The target is a DUF4168 domain-containing protein from the Bacteroidota/Chlorobiota group, possibly a single domain of it.

Target sequence: MLFKTIIYTVIFCGFQVLQAQNTTKEKEKYTKEELQSFIKIYKYTLDNPFEPLVSMQKNASKISITEARLTEIMQAQSMGYDPKLTEKENGEMSRLKKFIEEDKMVYDKKLEQYIISQKLPLEKYQEIKKLYHKDSKFQEKVNKLSL

Starting minibinder sequence: EEEEEEEEEEQKSILLAAAIQWFLINFWLDKAKKKGGDEDEIEDLLDDIEPWLKHLLRKAKKSKGGNGGKNKPLIKVVEASIEFVEEMKKERKQ

Here is the predicted structure of the unmutated complex.
Amino acid sequence: MLFKTIIYTVIFCGFQVLQAQNTTKEKEKYTKEELQSFIKIYKYTLDNPFEPLVSMQKNASKISITEARLTEIMQAQSMGYDPKLTEKENGEMSRLKKFIEEDKMVYDKKLEQYIISQKLPLEKYQEIKKLYHKDSKFQEKVNKLSL
Amino acid sequence: EEEEEEEEEEQKSILLAAAIQWFLINFWLDKAKKKGGDEDEIEDLLDDIEPWLKHLLRKAKKSKGGNGGKNKPLIKVVEASIEFVEEMKKERKQ
């Protein structure tokens, strides 16, 4: 709460000063409504991200590798050790990765439905998202609209 | 029994941190390799991973284990992962 409040306050004050000084009009690429929809959607993704660890735990029951062995494999691979996977275990690990990717696809469809409900085309959301991450000045402008 | 429970919780934190690293290695780097390191696809991966890491950090800090120090190893790994992602994004902006 306090961290978010401080961030909003600093950004909001800076935006007001910049607007008072700006006398040059540039062609706006995105409307204010589009940017407000974007930041609402973006905040939704911060509060409701895809959770790959939850997906992995859920799907572990669908493969023929015990939880203890799965943990051992992950530990070995993260440390650079050979987990000595059998051919069957390689196949089951590939199945697990595929199940997680399927869960990601389900999440992406739900997110797309949410974006559509906010009256922002998916392509335009993705364009704004890329600019938001690449351009800190644009990011500040968009964050000031989050009220 | 208390010593056993404390040892189990420490081991779970280490295993969870290893799982996070495993996921990053096997999903993030593997996708970058398969796609030939396409700048836009790597950037999309970084943008997808960062919100998840920040969400996980918030959950780890809110849990009772975080207050008691039981989630310290997980919090350290997640914070380091966020810094890594942010540095990767800064380098690509230049």

All structures and effects described here are computational predictions, and none has been confirmed by experiment.

## Trial 1: positions 35, 51 and 52

Mutating the binder's lysine 35 to glutamate, proline 51 to isoleucine and tryptophan 52 to valine gives a design predicted to bind much more tightly. In helix 2, Ile51 keeps the proline's contact with target Leu46 and adds Tyr42, while Val52 retains target Pro52 but gives up Pro49 and Leu53. Position 35 makes no lasting contact in either form. Replacing proline may steady the helix, but the pose also shifts, and no mutation can be credited alone. This design becomes the current lead.

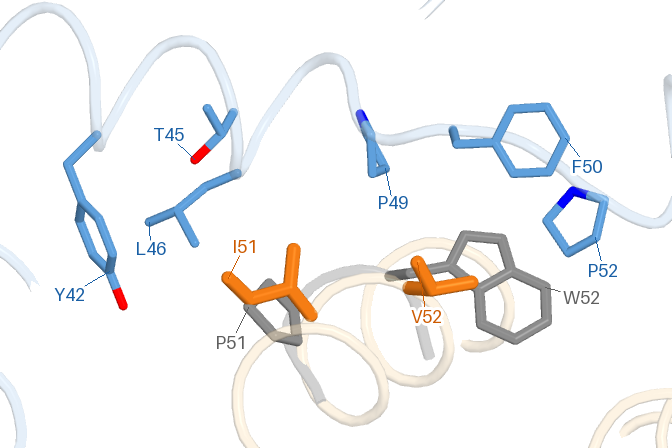
Tryptophan 52 to valine and proline 51 to isoleucine near target Tyr42, Leu46 and Pro52, with the old binder overlaid on the new pose, old side chains gray, new ones orange and target residues blue. Here and below, any dashes link polar atoms that lie close in one sampled model; some don't hold up in repeat predictions, and the text doesn't count them.

## Trial 2: positions 16, 59, 77 and 84

With leucine 16 to phenylalanine, lysine 59 to leucine, valine 77 to methionine and phenylalanine 84 to tyrosine, the variant scores far below the current lead. It cannot be placed reliably on the target, so the cause is uncertain. Leucine cannot keep Lys59's salt bridge to target Glu51. The other mutations enlarge side chains that lay against the target: Leu16 at Leu53 and Gln57, Val77 at Phe3 and Ile7, and Phe84 at Ile11 and Phe15.

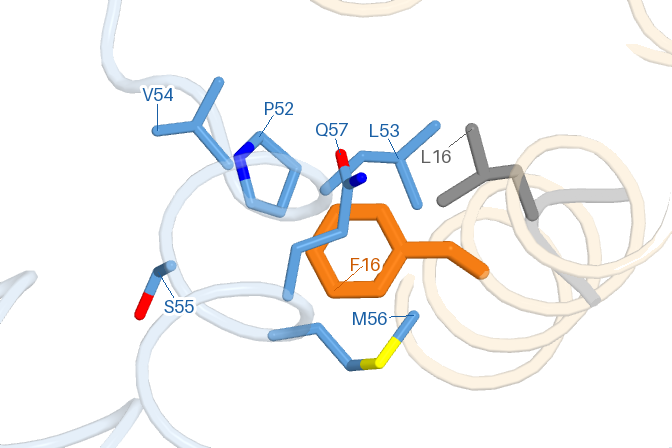
Leucine 16 to phenylalanine near target Leu53 and Gln57, with the variant overlaid on the earlier pose.

## Trial 3: position 47

The calculation favors aspartate 47 to tyrosine, in helix 2. The aspartate's hydrogen bond to target His133 is lost, but the tyrosine still packs there, and binder Asp44 now bonds to the histidine. An aromatic ring plausibly offers His133 a broader surface while a neighbor supplies the polar partner. The mutation is carried forward.

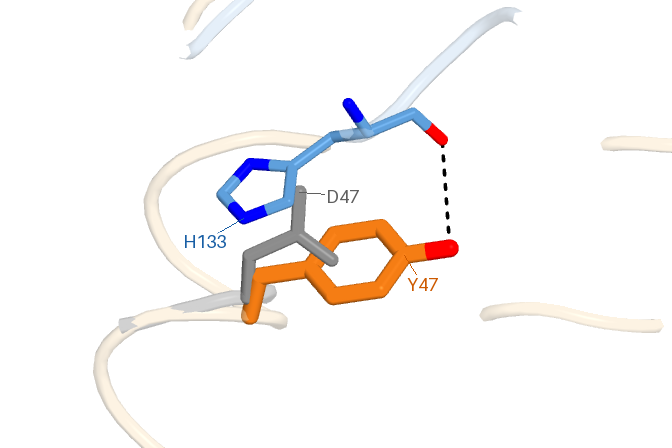
Aspartate 47 to tyrosine beside target His133.

## Trial 4: position 15

Leucine 15 to lysine, in helix 1, leaves the score essentially unchanged. The leucine touches target Met56, Glu67, Leu70 and Thr71, whereas the lysine keeps only Thr71. New packing of binder Ala19 and Trp22 on target Met56 may compensate. The current lead stands.

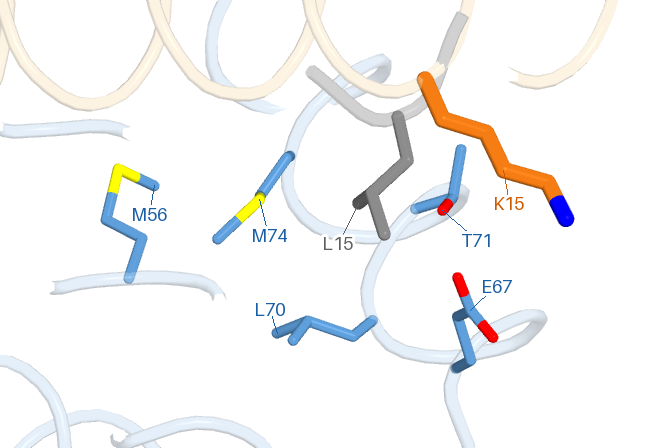
Leucine 15 to lysine near target Met56, Glu67, Leu70 and Thr71.

## Trial 5: positions 18, 20 and 40

A variant combining alanine 18 to leucine, isoleucine 20 to leucine and aspartate 40 to methionine is predicted to bind more weakly. Despite its size, Leu18 loses target Met74 and keeps only Gln75, while Leu20 merely grazes target Leu53, where the isoleucine packed. Met40 forfeits the salt bridge to target Lys134. Any of these losses could be responsible.

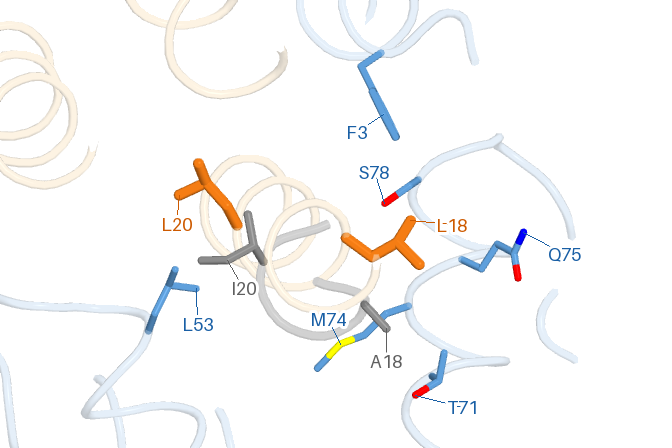
Alanine 18 to leucine and isoleucine 20 to leucine near target Leu53, Met74 and Gln75.

## Trial 6: positions 26, 34, 43 and 52

Together, asparagine 26 to lysine, lysine 34 to glutamate, glutamate 43 to leucine and valine 52 to tryptophan score above the current lead. Leu43 packs against target His133 and Lys134, where the glutamate had no stable partner. In a shifted pose, the restored Trp52 reaches target Phe50 and Lys104 as well as Pro52. Position 26 loses a backbone hydrogen bond to target Lys97, and position 34 stays out of contact. Added nonpolar packing is a plausible explanation, although the contributions cannot be separated. All four mutations enter the current lead.

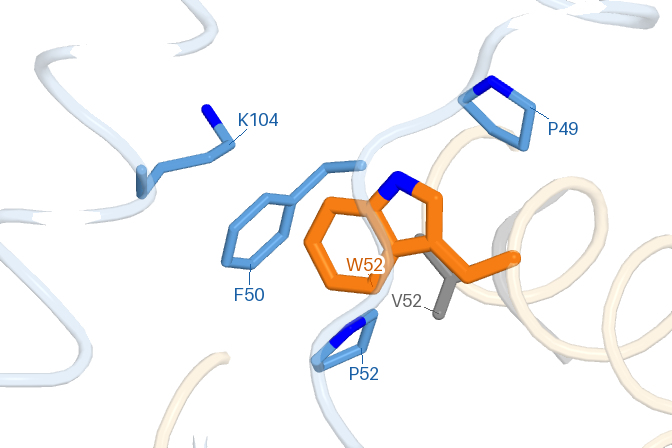
Valine 52 to tryptophan near target Phe50, Pro52 and Lys104.

## Trial 7: position 23

Phenylalanine 23 to tryptophan, in helix 1, scores level with the current lead and is not retained. Both rings lie against target Met74, Met93 and Lys97, and the tryptophan adds a hydrogen bond to Gln77. Binder Ala19 and Leu24 each lose packing, which may offset that bond.

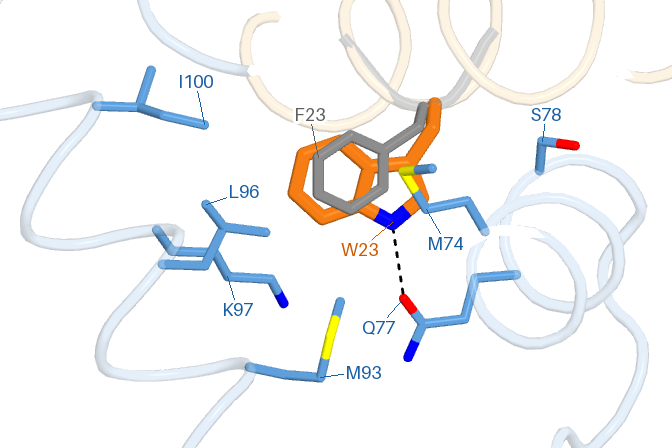
Phenylalanine 23 to tryptophan among target Met74, Gln77, Met93 and Lys97.

## Trial 8: positions 28, 41, 44 and 63

The combination of tryptophan 28 to alanine, glutamate 41 to valine, aspartate 44 to glutamate and serine 63 to aspartate is disfavored by the calculation. Alanine abandons the surface that Trp28 covered on target Phe50, Ile100 and Lys104, and the pose moves. Glu44 preserves the aspartate's contacts and adds a salt bridge to target Lys129, while positions 41 and 63 had little or no contact to lose. The missing ring is the likeliest cause, though it is not tested alone.

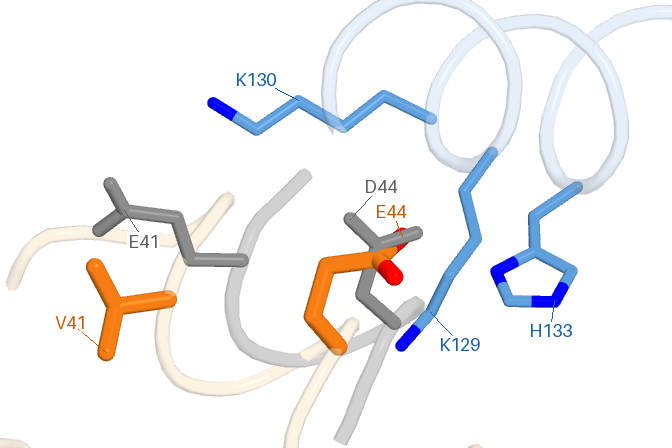
Aspartate 44 to glutamate and glutamate 41 to valine near target Lys129, Lys130 and His133.

## Trial 9: position 55

Histidine 55 to arginine, in helix 2, is predicted to weaken binding. The arginine still packs on target Pro49 and Glu51, and gains a salt bridge to Glu51 and a hydrogen bond to the backbone of target Asp47. However, binder Asp48 loses its salt bridge to target Lys129, and binder Arg58 its bond to the backbone of target Leu46. The longer side chain may make its interactions at its neighbors' expense.

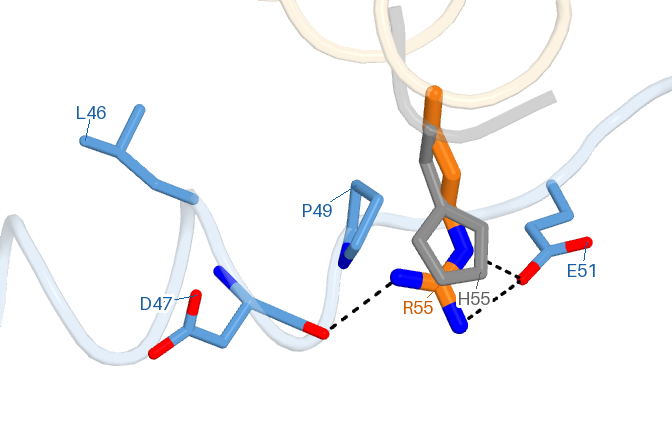
Histidine 55 to arginine near target Asp47, Pro49 and Glu51.

## Trial 10: position 27

With phenylalanine 27 to leucine, in helix 1, the design scores below the current lead. The ring spans target Lys97, Ile100 and Glu101, but leucine reaches only Lys97, a contact that binder Phe23 now loses. The smaller side chain appears to leave this patch underfilled.

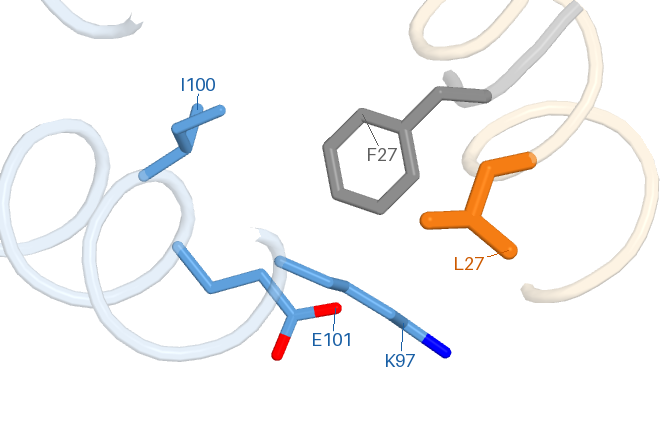
Phenylalanine 27 to leucine beside target Lys97, Ile100 and Glu101.

## Trial 11: position 21

The calculation disfavors glutamine 21 to tryptophan, also in helix 1. The glutamine only brushes target Leu53, and the tryptophan finds no consistent partner. Binder Phe27 loses target Ile100, but the contacts offer no clear explanation.

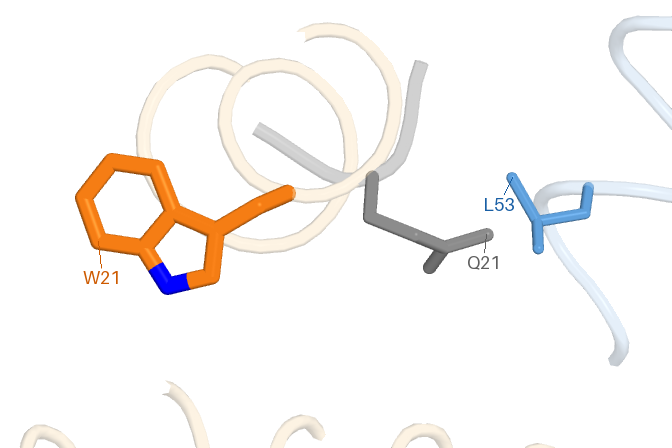
Glutamine 21 to tryptophan near target Leu53.

## Trial 12: positions 15, 40 and 55

Leucine 15 to glutamine, aspartate 40 to glutamine and histidine 55 to methionine yield a variant predicted to bind far more weakly. No dependable pose emerges, leaving only the old contacts as evidence. Leu15 was marginal in the current lead, whereas Asp40 paired with target Lys134 and His55 rested on target Pro49 and Glu51. The two helix 2 mutations are therefore the stronger suspects.

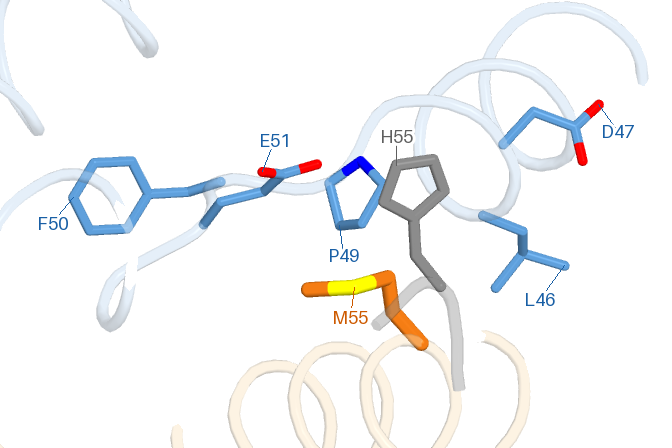
Histidine 55 to methionine near target Pro49 and Glu51.

## Trial 13: position 22

Tryptophan 22 to tyrosine makes no appreciable difference to predicted binding. The tryptophan hardly reaches target Ser78, while the tyrosine packs against Gln77 and Ser78. This edge of helix 1 seems to accept either ring, and the current lead stands.

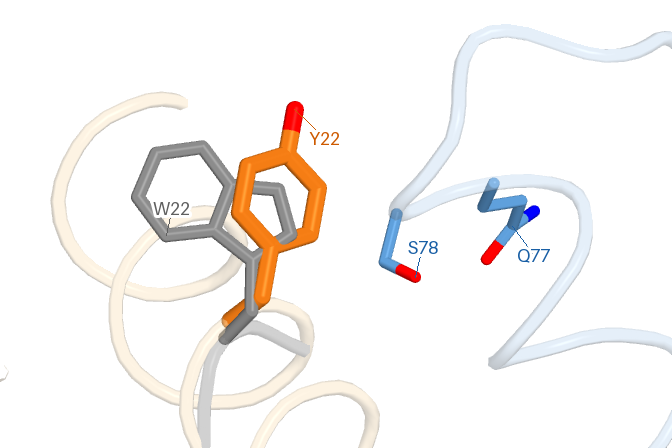
Tryptophan 22 to tyrosine beside target Gln77 and Ser78.

## Trial 14: positions 23, 27 and 65

Combining phenylalanine 23 to tryptophan, phenylalanine 27 to leucine and glycine 65 to threonine roughly matches the current lead's score. Trp23 again bonds to target Gln77 and now extends to Leu96 and Ile100, while Leu27 holds target Lys97 and Ile100. Loop position 65 stays clear of the target. Since Leu27 alone is disfavored, the larger ring one helical turn away probably fills the space it leaves.

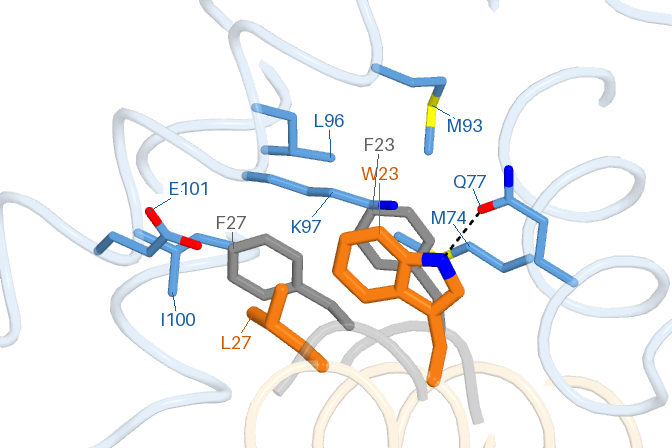
Phenylalanine 23 to tryptophan and phenylalanine 27 to leucine near target Gln77, Leu96, Lys97 and Ile100.

## Trial 15: positions 1, 23 and 27

Glutamate 1 to serine, with phenylalanine 23 to tryptophan and phenylalanine 27 to leucine, is likewise neutral in the calculation. Position 1 does not engage the target, and Trp23 and Leu27 repeat their contacts from trial 14. Recurrence with a different third mutation supports compensation between the pair, but the current lead is unchanged.

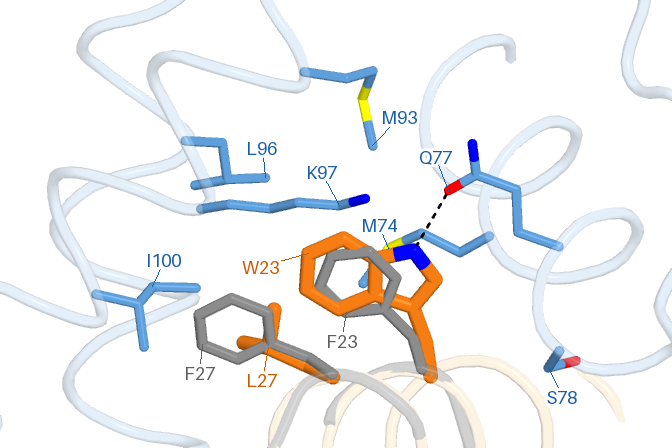
Phenylalanine 23 to tryptophan and phenylalanine 27 to leucine near target Met74, Met93, Leu96 and Ile100.

## Trial 16: positions 23, 31 and 45

Predicted binding holds about steady with phenylalanine 23 to tryptophan, lysine 31 to alanine and leucine 45 to alanine. Trp23 behaves as in trial 7, Ala31 gives up the lysine's packing on target Glu101, and position 45 remains away from the target. Neither shortened side chain appears essential in this setting.

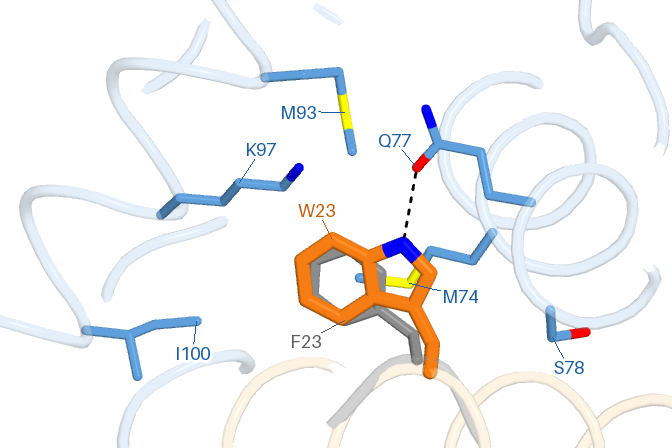
Phenylalanine 23 to tryptophan near target Met74, Gln77, Met93 and Lys97.

## The final design and the target's preferences

The best design is that of trial 6, which is predicted to bind much more tightly than the start, with a confidently modelled interface. It carries Lys26, Glu34, Glu35, Leu43, Tyr47 and Ile51, and has regained the original Trp52.

Final sequence: EEEEEEEEEEQKSILLAAAIQWFLIKFWLDKAKEEGGDEDEILDLLYDIEIWLKHLLRKAKKSKGGNGGKNKPLIKVVEASIEFVEEMKKERKQ

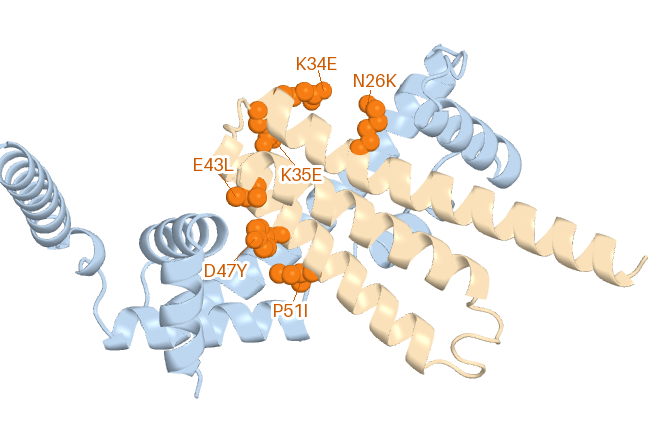
The final complex, with the target pale blue, the binder pale orange and side chains that differ from the start as orange spheres.

On helix 1, the predictions favor large nonpolar side chains. Position 23 takes phenylalanine or tryptophan against target Met74, Met93 and Lys97. Position 27 prefers phenylalanine over target Ile100, with leucine tolerated alongside Trp23. Binder Trp28 covers target Phe50, and binder Ala19, Ile20 and Leu24 pack along target Met74, Met56 and Leu53.

On helix 2, they favor tyrosine at 47 against target His133 and, on evidence from combined mutations, leucine at 43, isoleucine at 51 and tryptophan at 52. Complementary charges accompany this packing: binder Asp40 and Asp48 meet target Lys134 and Lys129, and binder Lys59 meets target Glu51.

The calculations argue against arginine in place of binder His55, tryptophan at 21 and leucine at 27 on its own. Less directly, they discourage removing the ring at 28 or the charges at 40 and 59.